Antibody variants against the thioesterase YigI

The target is YigI, a medium/long-chain acyl-CoA thioesterase from Methylobacterium. The site spans a strand leading into an acidic loop, the end of a helix, a partly hydrophobic strand and a stretch near the N-terminus. The binder is an antibody Fv. Every structure and outcome here is a computed prediction, not a laboratory measurement.

Target sequence: MTASFDPAEAGWQTVALSEFMDLIGPVWQRHTDESTHYGLLVAEKHRNRNGVAHGGVMATLLDMALGRTSSEAQGGRKQATINLDVQFLAPVQVGEFLVAECRVVRATRSIMFMHGTLRVGERVCAVAQGTWKILGA

Starting design: VH: QVQLVQSGAEVKKPGSSVKVSCKASGYTFTEGPISWVRQAPGQGLEWMGRITVEFGLANYAQKFQGRVTITADKSTSTAYMELSSLRSEDTAVYYCARREKETKTKPPKDYWGQGTTVTVSS VL: QSVLTQPPSASGTPGQRVTISCSGSSSKNIGGVVNWYQQLPGTAPKLLIYDDNKRARGVPDRFSGSKSGTSASLAISGLQSEDEADYYCAAPDGKYGTQVFGGGIKLTVL

In silico complex, binder last:
Amino acid sequence: MTASFDPAEAGWQTVALSEFMDLIGPVWQRHTDESTHYGLLVAEKHRNRNGVAHGGVMATLLDMALGRTSSEAQGGRKQATINLDVQFLAPVQVGEFLVAECRVVRATRSIMFMHGTLRVGERVCAVAQGTWKILGA
Amino acid sequence: QVQLVQSGAEVKKPGSSVKVSCKASGYTFTEGPISWVRQAPGQGLEWMGRITVEFGLANYAQKFQGRVTITADKSTSTAYMELSSLRSEDTAVYYCARREKETKTKPPKDYWGQGTTVTVSS
Amino acid sequence: QSVLTQPPSASGTPGQRVTISCSGSSSKNIGGVVNWYQQLPGTAPKLLIYDDNKRARGVPDRFSGSKSGTSASLAISGLQSEDEADYYCAAPDGKYGTQVFGGGIKLTVL
């Protein structure tokens, strides 16, 4: 018998996002003292040809999580991705709960420098950095 | 040594405003938020809001939205909480508080101001 | 908006173990991380437990925190007379950057 992870029982709540993110979703969120963590329960629809989570799905989760963290740090101001650099470090299996944790590295008048990780438990599956334009700045 | 030193006690009339200061020392003022918590006599703690000093971003409890304004002055390392339209129910001790960042070798500790008693009476 | 419910009081005798509970307003879970505070009579609160189960600096290991999706608990083993205090849970209030305290629980050491 295989135990399955239930994000709702672990204190996570679904988050309303764009139609594109809903195709990837459901995406989960959990507020911490410093930031919001985002989660994705990897399902069959996320698989690549090798049977693990597609790198594009992982990058999509990171882009969304980094952008929302950047926006939250700026009081909800809209942001646009300038770049996103992702290093994929470990495969993620169907049934695993993939968690994005993001932080601001540096804020300027118009540019946010961001860092994020994807984890399954303690296993780091991807790291990312990038820059976001603060719109209207 | 981290310290949060608050302004002195105040007596206010209903309908007025109070502005409590919280001067921080002993750490980099922009590292981490400063929170405001109050406690009415014989009652529990009420979280009012916080300011993320680096970005000037304040977040407020729904109960106080529209009546509270939390700000910070980086040049004096001082946070402020202003509560308007005071009522007798606002009689309380008002605290500012801060928590250290966790490090690899030390768990964090928090620091609280000494508290500021605000009394609202006619 | 989240509401954290704590029983109003608890008691124990020296040397015993007590468990103090905290429940979210949702029947399913407490959103986000849970912190625990101790307030001794006549003093400001202090952090005991952060991030659900981690002890703050200087907190004895007889204090422990745990959490399930529906509730959180603070356990105090080896109860001592100086543990007589009010205990508060705190958690995010469902919006970024906001928090709420539970109503507090007065622990009496008999």

Numbering is sequential along each chain. Binder residues are labelled VH or VL, and unlabelled residues belong to the target.

The first variant is VL V33N, in CDR-L1, where valine rests against Thr32 and forms a backbone hydrogen bond with His31. Taken on its own, it is predicted to disfavor binding and is dropped. Asparagine keeps these contacts and adds a hydrogen bond to Arg30, while VH Phe55 loses Ala73. The added bond may not repay the cost of stripping water from an amide, and valine may better suit strand-like pairing.

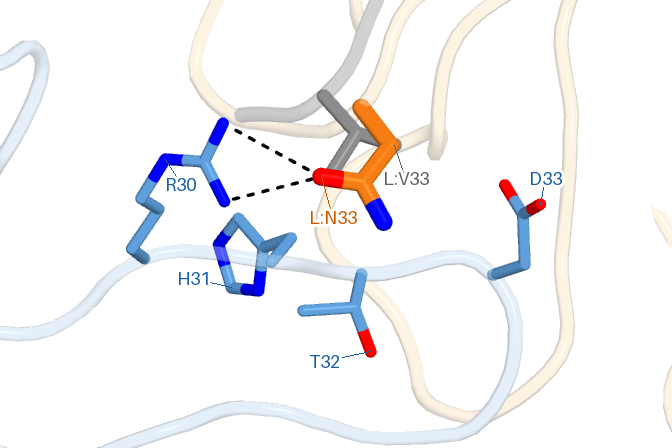
VL V33N near Arg30, His31, Thr32 and Asp33, with the old side chain gray, the new one orange and target residues blue. The close-ups each come from a single predicted structure, whose polar contacts are dashed; the discussion ignores those that don't recur across predictions.

VL N35S shortens a CDR-L1 asparagine that hydrogen-bonds to Asp33 in the acidic loop. Given this mutation, the binder is expected to bind far worse, so asparagine stays. The variant cannot be placed reliably on the target, leaving no contacts to compare. Serine may simply be too short to reach the carboxylate.

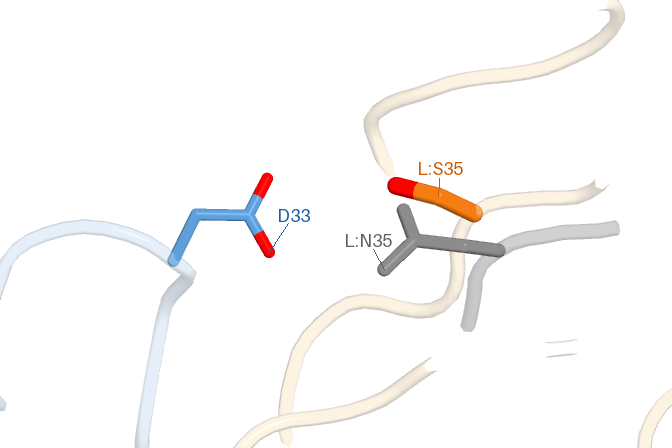
VL N35S near target Asp33.

VH T52R replaces a CDR-H2 threonine that has no consistent target contact. With it in place, the binder is predicted to outbind the starting design, and it becomes the best design so far. Arginine only grazes Ala73 and Val104, but its neighbors shift: VH Phe55 trades Ala73 and Ala107 for Val105 and Arg106, and VH Leu57 meets Ala107. The benefit may come from seating the loop better along the hydrophobic strand.

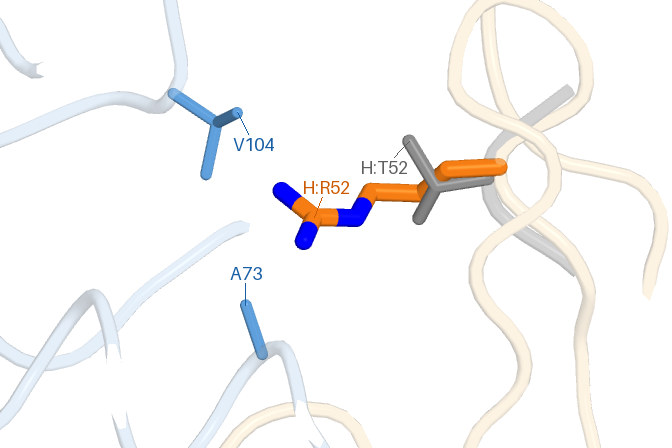
VH T52R near Ala73 and Val104, with the old binder laid onto the new pose.

VH F55R exchanges the CDR-H2 ring lying across Val104, Val105 and Arg106 for a charged side chain. Its computed standing is below the best design so far, and it is set aside. Arginine merely brushes Ala73, Gln74, Ala107 and Thr108, while VH Leu57 loses Ala107 and VH Asn59 loses its hydrogen bond to the Glu72 backbone. This patch probably prefers a nonpolar partner.

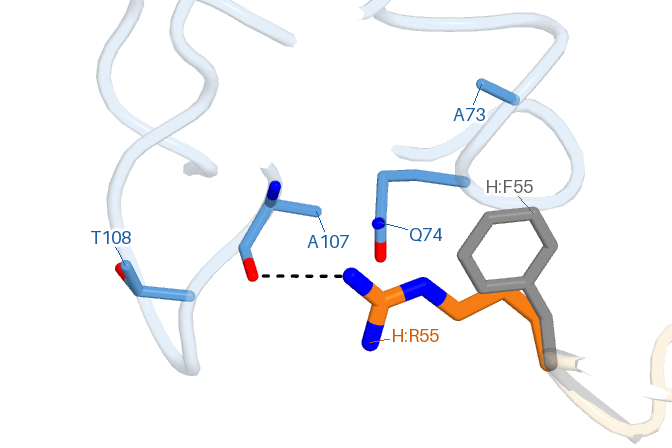
VH F55R near Ala73, Gln74, Ala107 and Thr108.

VH R52N puts a short amide in place of the arginine skimming Ala73 and Val104. Predicted affinity is compromised, so arginine remains. Asparagine makes no lasting contact, and neighboring residues lose their hold on Val105, Ala107 and the Glu72 backbone. This suggests that arginine helps position the rest of CDR-H2.

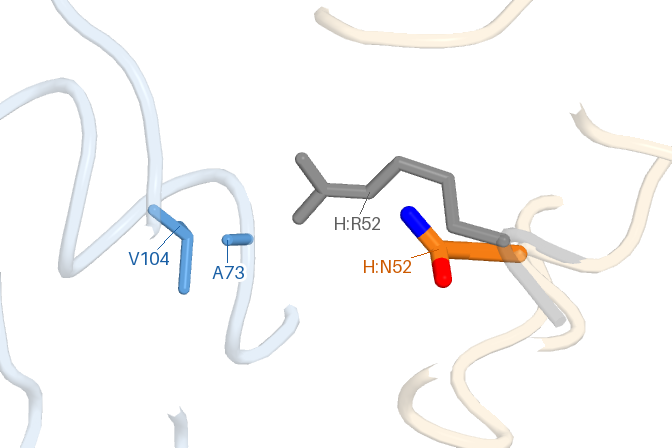
VH R52N near Ala73 and Val104.

VH A58T enlarges a CDR-H2 alanine with no regular target contact. It is expected to strengthen the complex and is carried forward. Threonine only just reaches Ala73. In CDR-L3, VL Tyr96 moves from Ser35 and Ala73 to Gly76, and the VL Gly97 backbone gains a hydrogen bond to Glu72. The effect may be indirect, through an adjusted fit around the helix end.

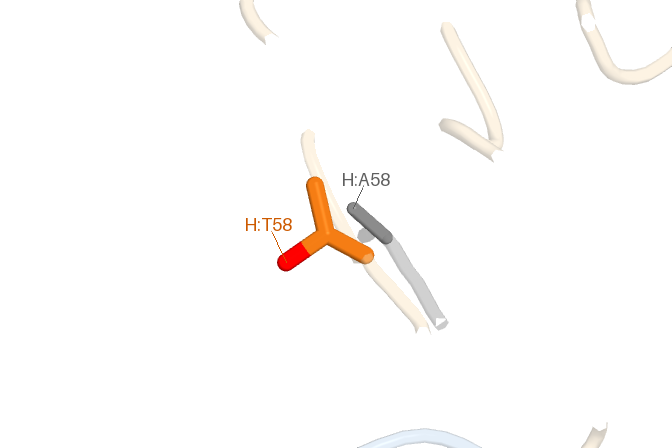
VH A58T, with no target residue close enough to be drawn.

VL Q99H changes a CDR-L3 glutamine that hydrogen-bonds to Asp33 in the starting design but now only grazes it. By itself, this mutation is predicted to favor binding, and it joins the best design so far. Histidine lies against Asp33 and VL Pro92 gains Thr32, although the bond from VL Gly97 to Glu72 disappears. A rigid polar ring may fit beside the acidic loop better than a flexible amide.

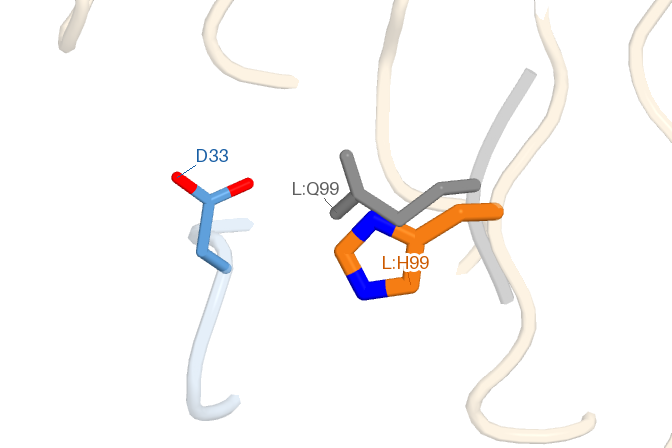
VL Q99H near target Asp33.

VL I30S swaps a CDR-L1 isoleucine, in light contact with Gly11 and Gln13, for a small polar residue. With this change, the binder is expected to bind no differently, and isoleucine is kept. Serine makes the same faint contacts, suggesting that hydrophobic bulk contributes little here.

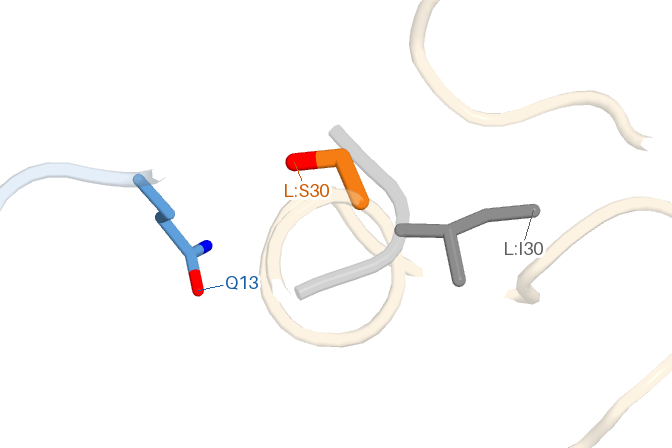
VL I30S near Gln13.

VL G31T adds a side chain to a CDR-L1 glycine whose backbone pairs with that of His31. The modelled binder matches the best design so far, so the mutation is not adopted. Threonine preserves the pairing, touches Gln13 and adds a hydrogen bond to His31. These extra contacts bring no evident benefit, perhaps because desolvation or backbone strain offsets them.

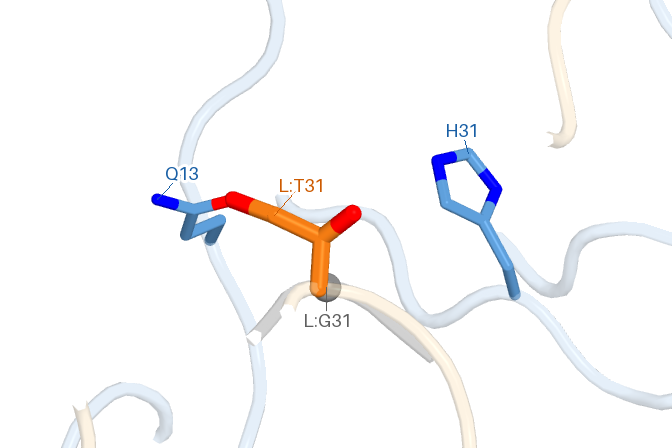
VL G31T near target Gln13 and His31.

VH R52L replaces an arginine that by now hydrogen-bonds to the Glu34 backbone and rests on Ala73. In the prediction it underperforms the best design so far, and it is discarded. Leucine finds no stable contact and VH Leu57 loses Val104, though VL His99 gains a bond to the Asp33 backbone. Since threonine, asparagine and leucine all trail arginine, its reach and hydrogen-bonding tip probably matter.

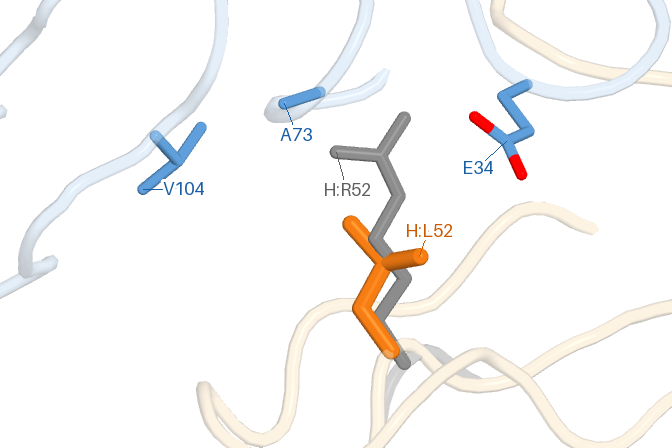
VH R52L near Glu34, Ala73 and Val104.

VH F55L puts a smaller hydrophobic residue where phenylalanine covers Val104, Val105 and Arg106. Predicted affinity is essentially unaltered, and phenylalanine stays. Leucine contacts only Val104. Read alongside the arginine variant at this position, this suggests that nonpolar contact with Val104 matters more than aromaticity.

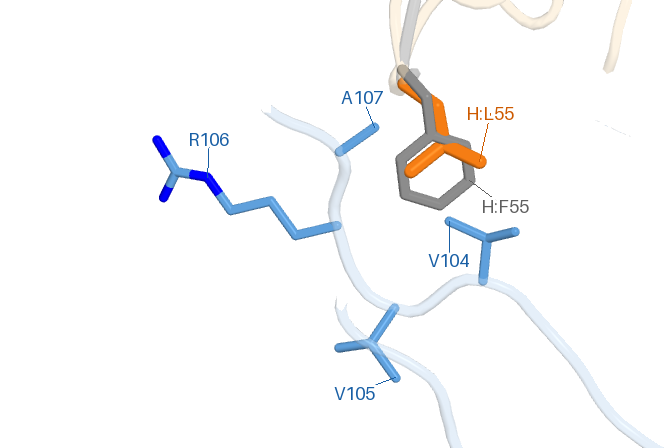
VH F55L near Val104, Val105, Arg106 and Ala107.

VH L57G removes a CDR-H2 side chain nestled against Val104 and Ala107. It is expected to weaken the complex and is left out. Glycine has only glancing contact with Ala73 and Gln74, and VH Phe55 slides from Val105 and Arg106 to Ala73 and Ala107. Lost hydrophobic contact and a more flexible loop could both contribute.

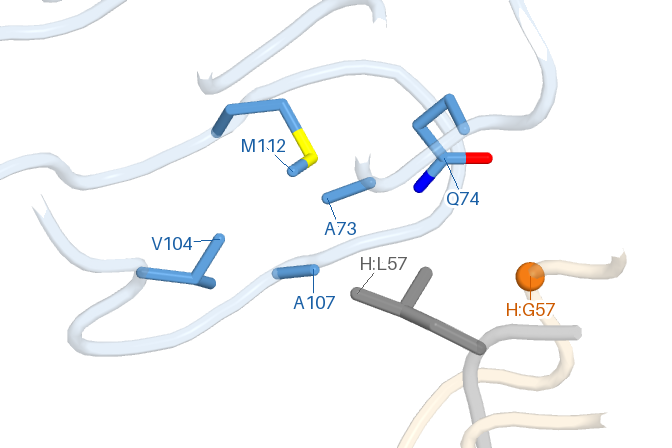
VH L57G near Ala73, Gln74, Val104, Ala107 and Met112.

VH R99N removes the charge from a CDR-H3 residue that forms a salt bridge with Asp33. Taken alone, it is predicted to be binding-neutral, and arginine is retained. Asparagine has no steady partner, but VH Lys101 gains a salt bridge with Glu34, which may compensate.

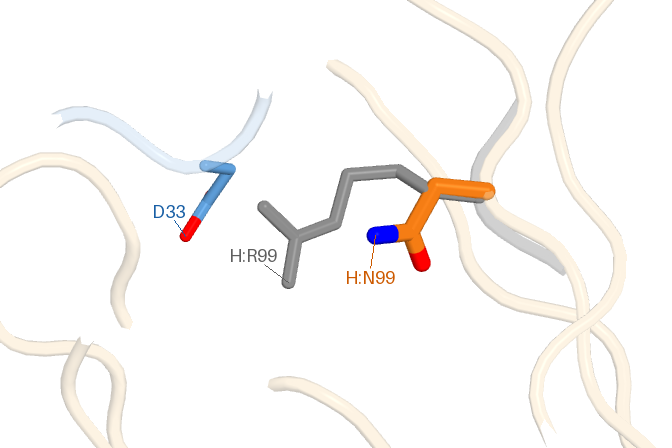
VH R99N near target Asp33.

VL N29G trims a CDR-L1 asparagine that hydrogen-bonds to the Trp12 backbone and, through its own backbone, to Gln13. Given glycine here, the binder is expected to bind about as well, so the design is unchanged. Glycine just brushes Gln13, while VL His99 gains a bond to the Asp33 backbone. The lost bonds may be worth little if water readily replaces them.

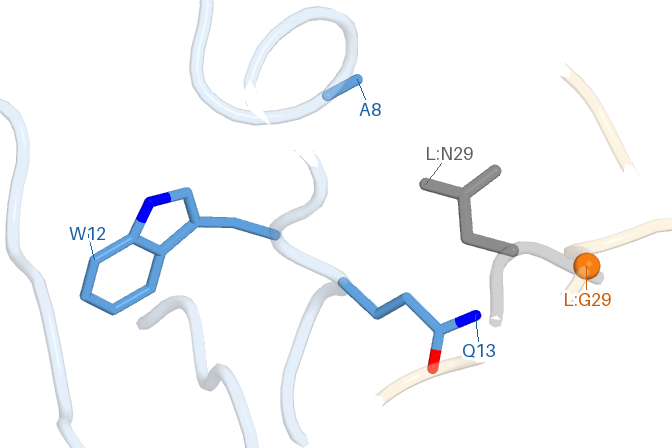
VL N29G near Ala8, Trp12 and Gln13.

VL K28T replaces a CDR-L1 lysine that scarcely reaches Gln13. With threonine in place, the binder is predicted to match the best design so far, and lysine stays. The contact remains just as faint, so neither charge nor length seems important here.

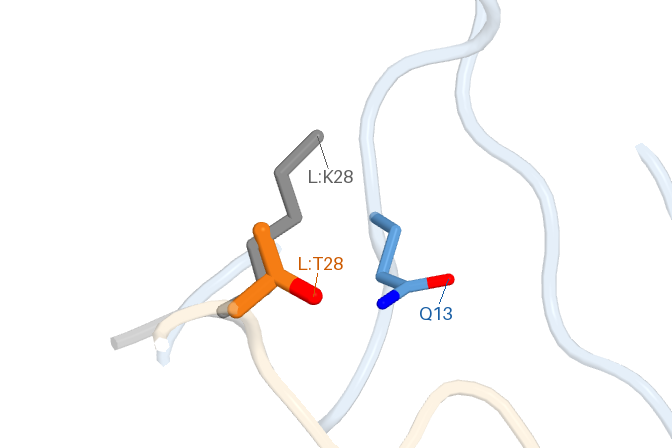
VL K28T near Gln13.

The overall best design carries VH T52R + VH A58T + VL Q99H. It is predicted to bind far better than the start, and its interface is modelled with confidence.

Final design: VH: QVQLVQSGAEVKKPGSSVKVSCKASGYTFTEGPISWVRQAPGQGLEWMGRIRVEFGLTNYAQKFQGRVTITADKSTSTAYMELSSLRSEDTAVYYCARREKETKTKPPKDYWGQGTTVTVSS VL: QSVLTQPPSASGTPGQRVTISCSGSSSKNIGGVVNWYQQLPGTAPKLLIYDDNKRARGVPDRFSGSKSGTSASLAISGLQSEDEADYYCAAPDGKYGTHVFGGGIKLTVL

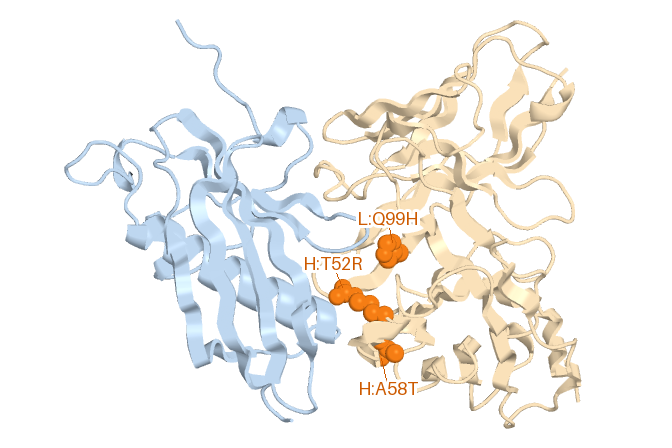
The final complex, with the target pale blue, the binder pale orange and side chains that differ from the start as orange spheres.

The predictions favor a binder that meets the acidic loop with polar groups and the hydrophobic strand with nonpolar ones. Around Asp33 and Glu34, they favor the amide of VL Asn35, the ring of VL His99 and the long side chain of VH Arg52. Against Val104 and its neighbors, they favor VH Leu57 and either phenylalanine or leucine at VH position 55, with VH Thr58 probably helping indirectly. Where CDR-L1 pairs with the His31 backbone, VL Val33 is preferred over asparagine. VH Arg50 and VL Asp52 also make polar contacts, but no variant tests them.

VL positions 28 to 31 and VH position 99 tolerate the mutations tried, even when hydrogen bonds or salt bridges come and go. The predictions argue against shortening VL Asn35, replacing VH Arg52 with a shorter neutral residue, putting arginine at VH position 55 or removing the side chain of VH Leu57.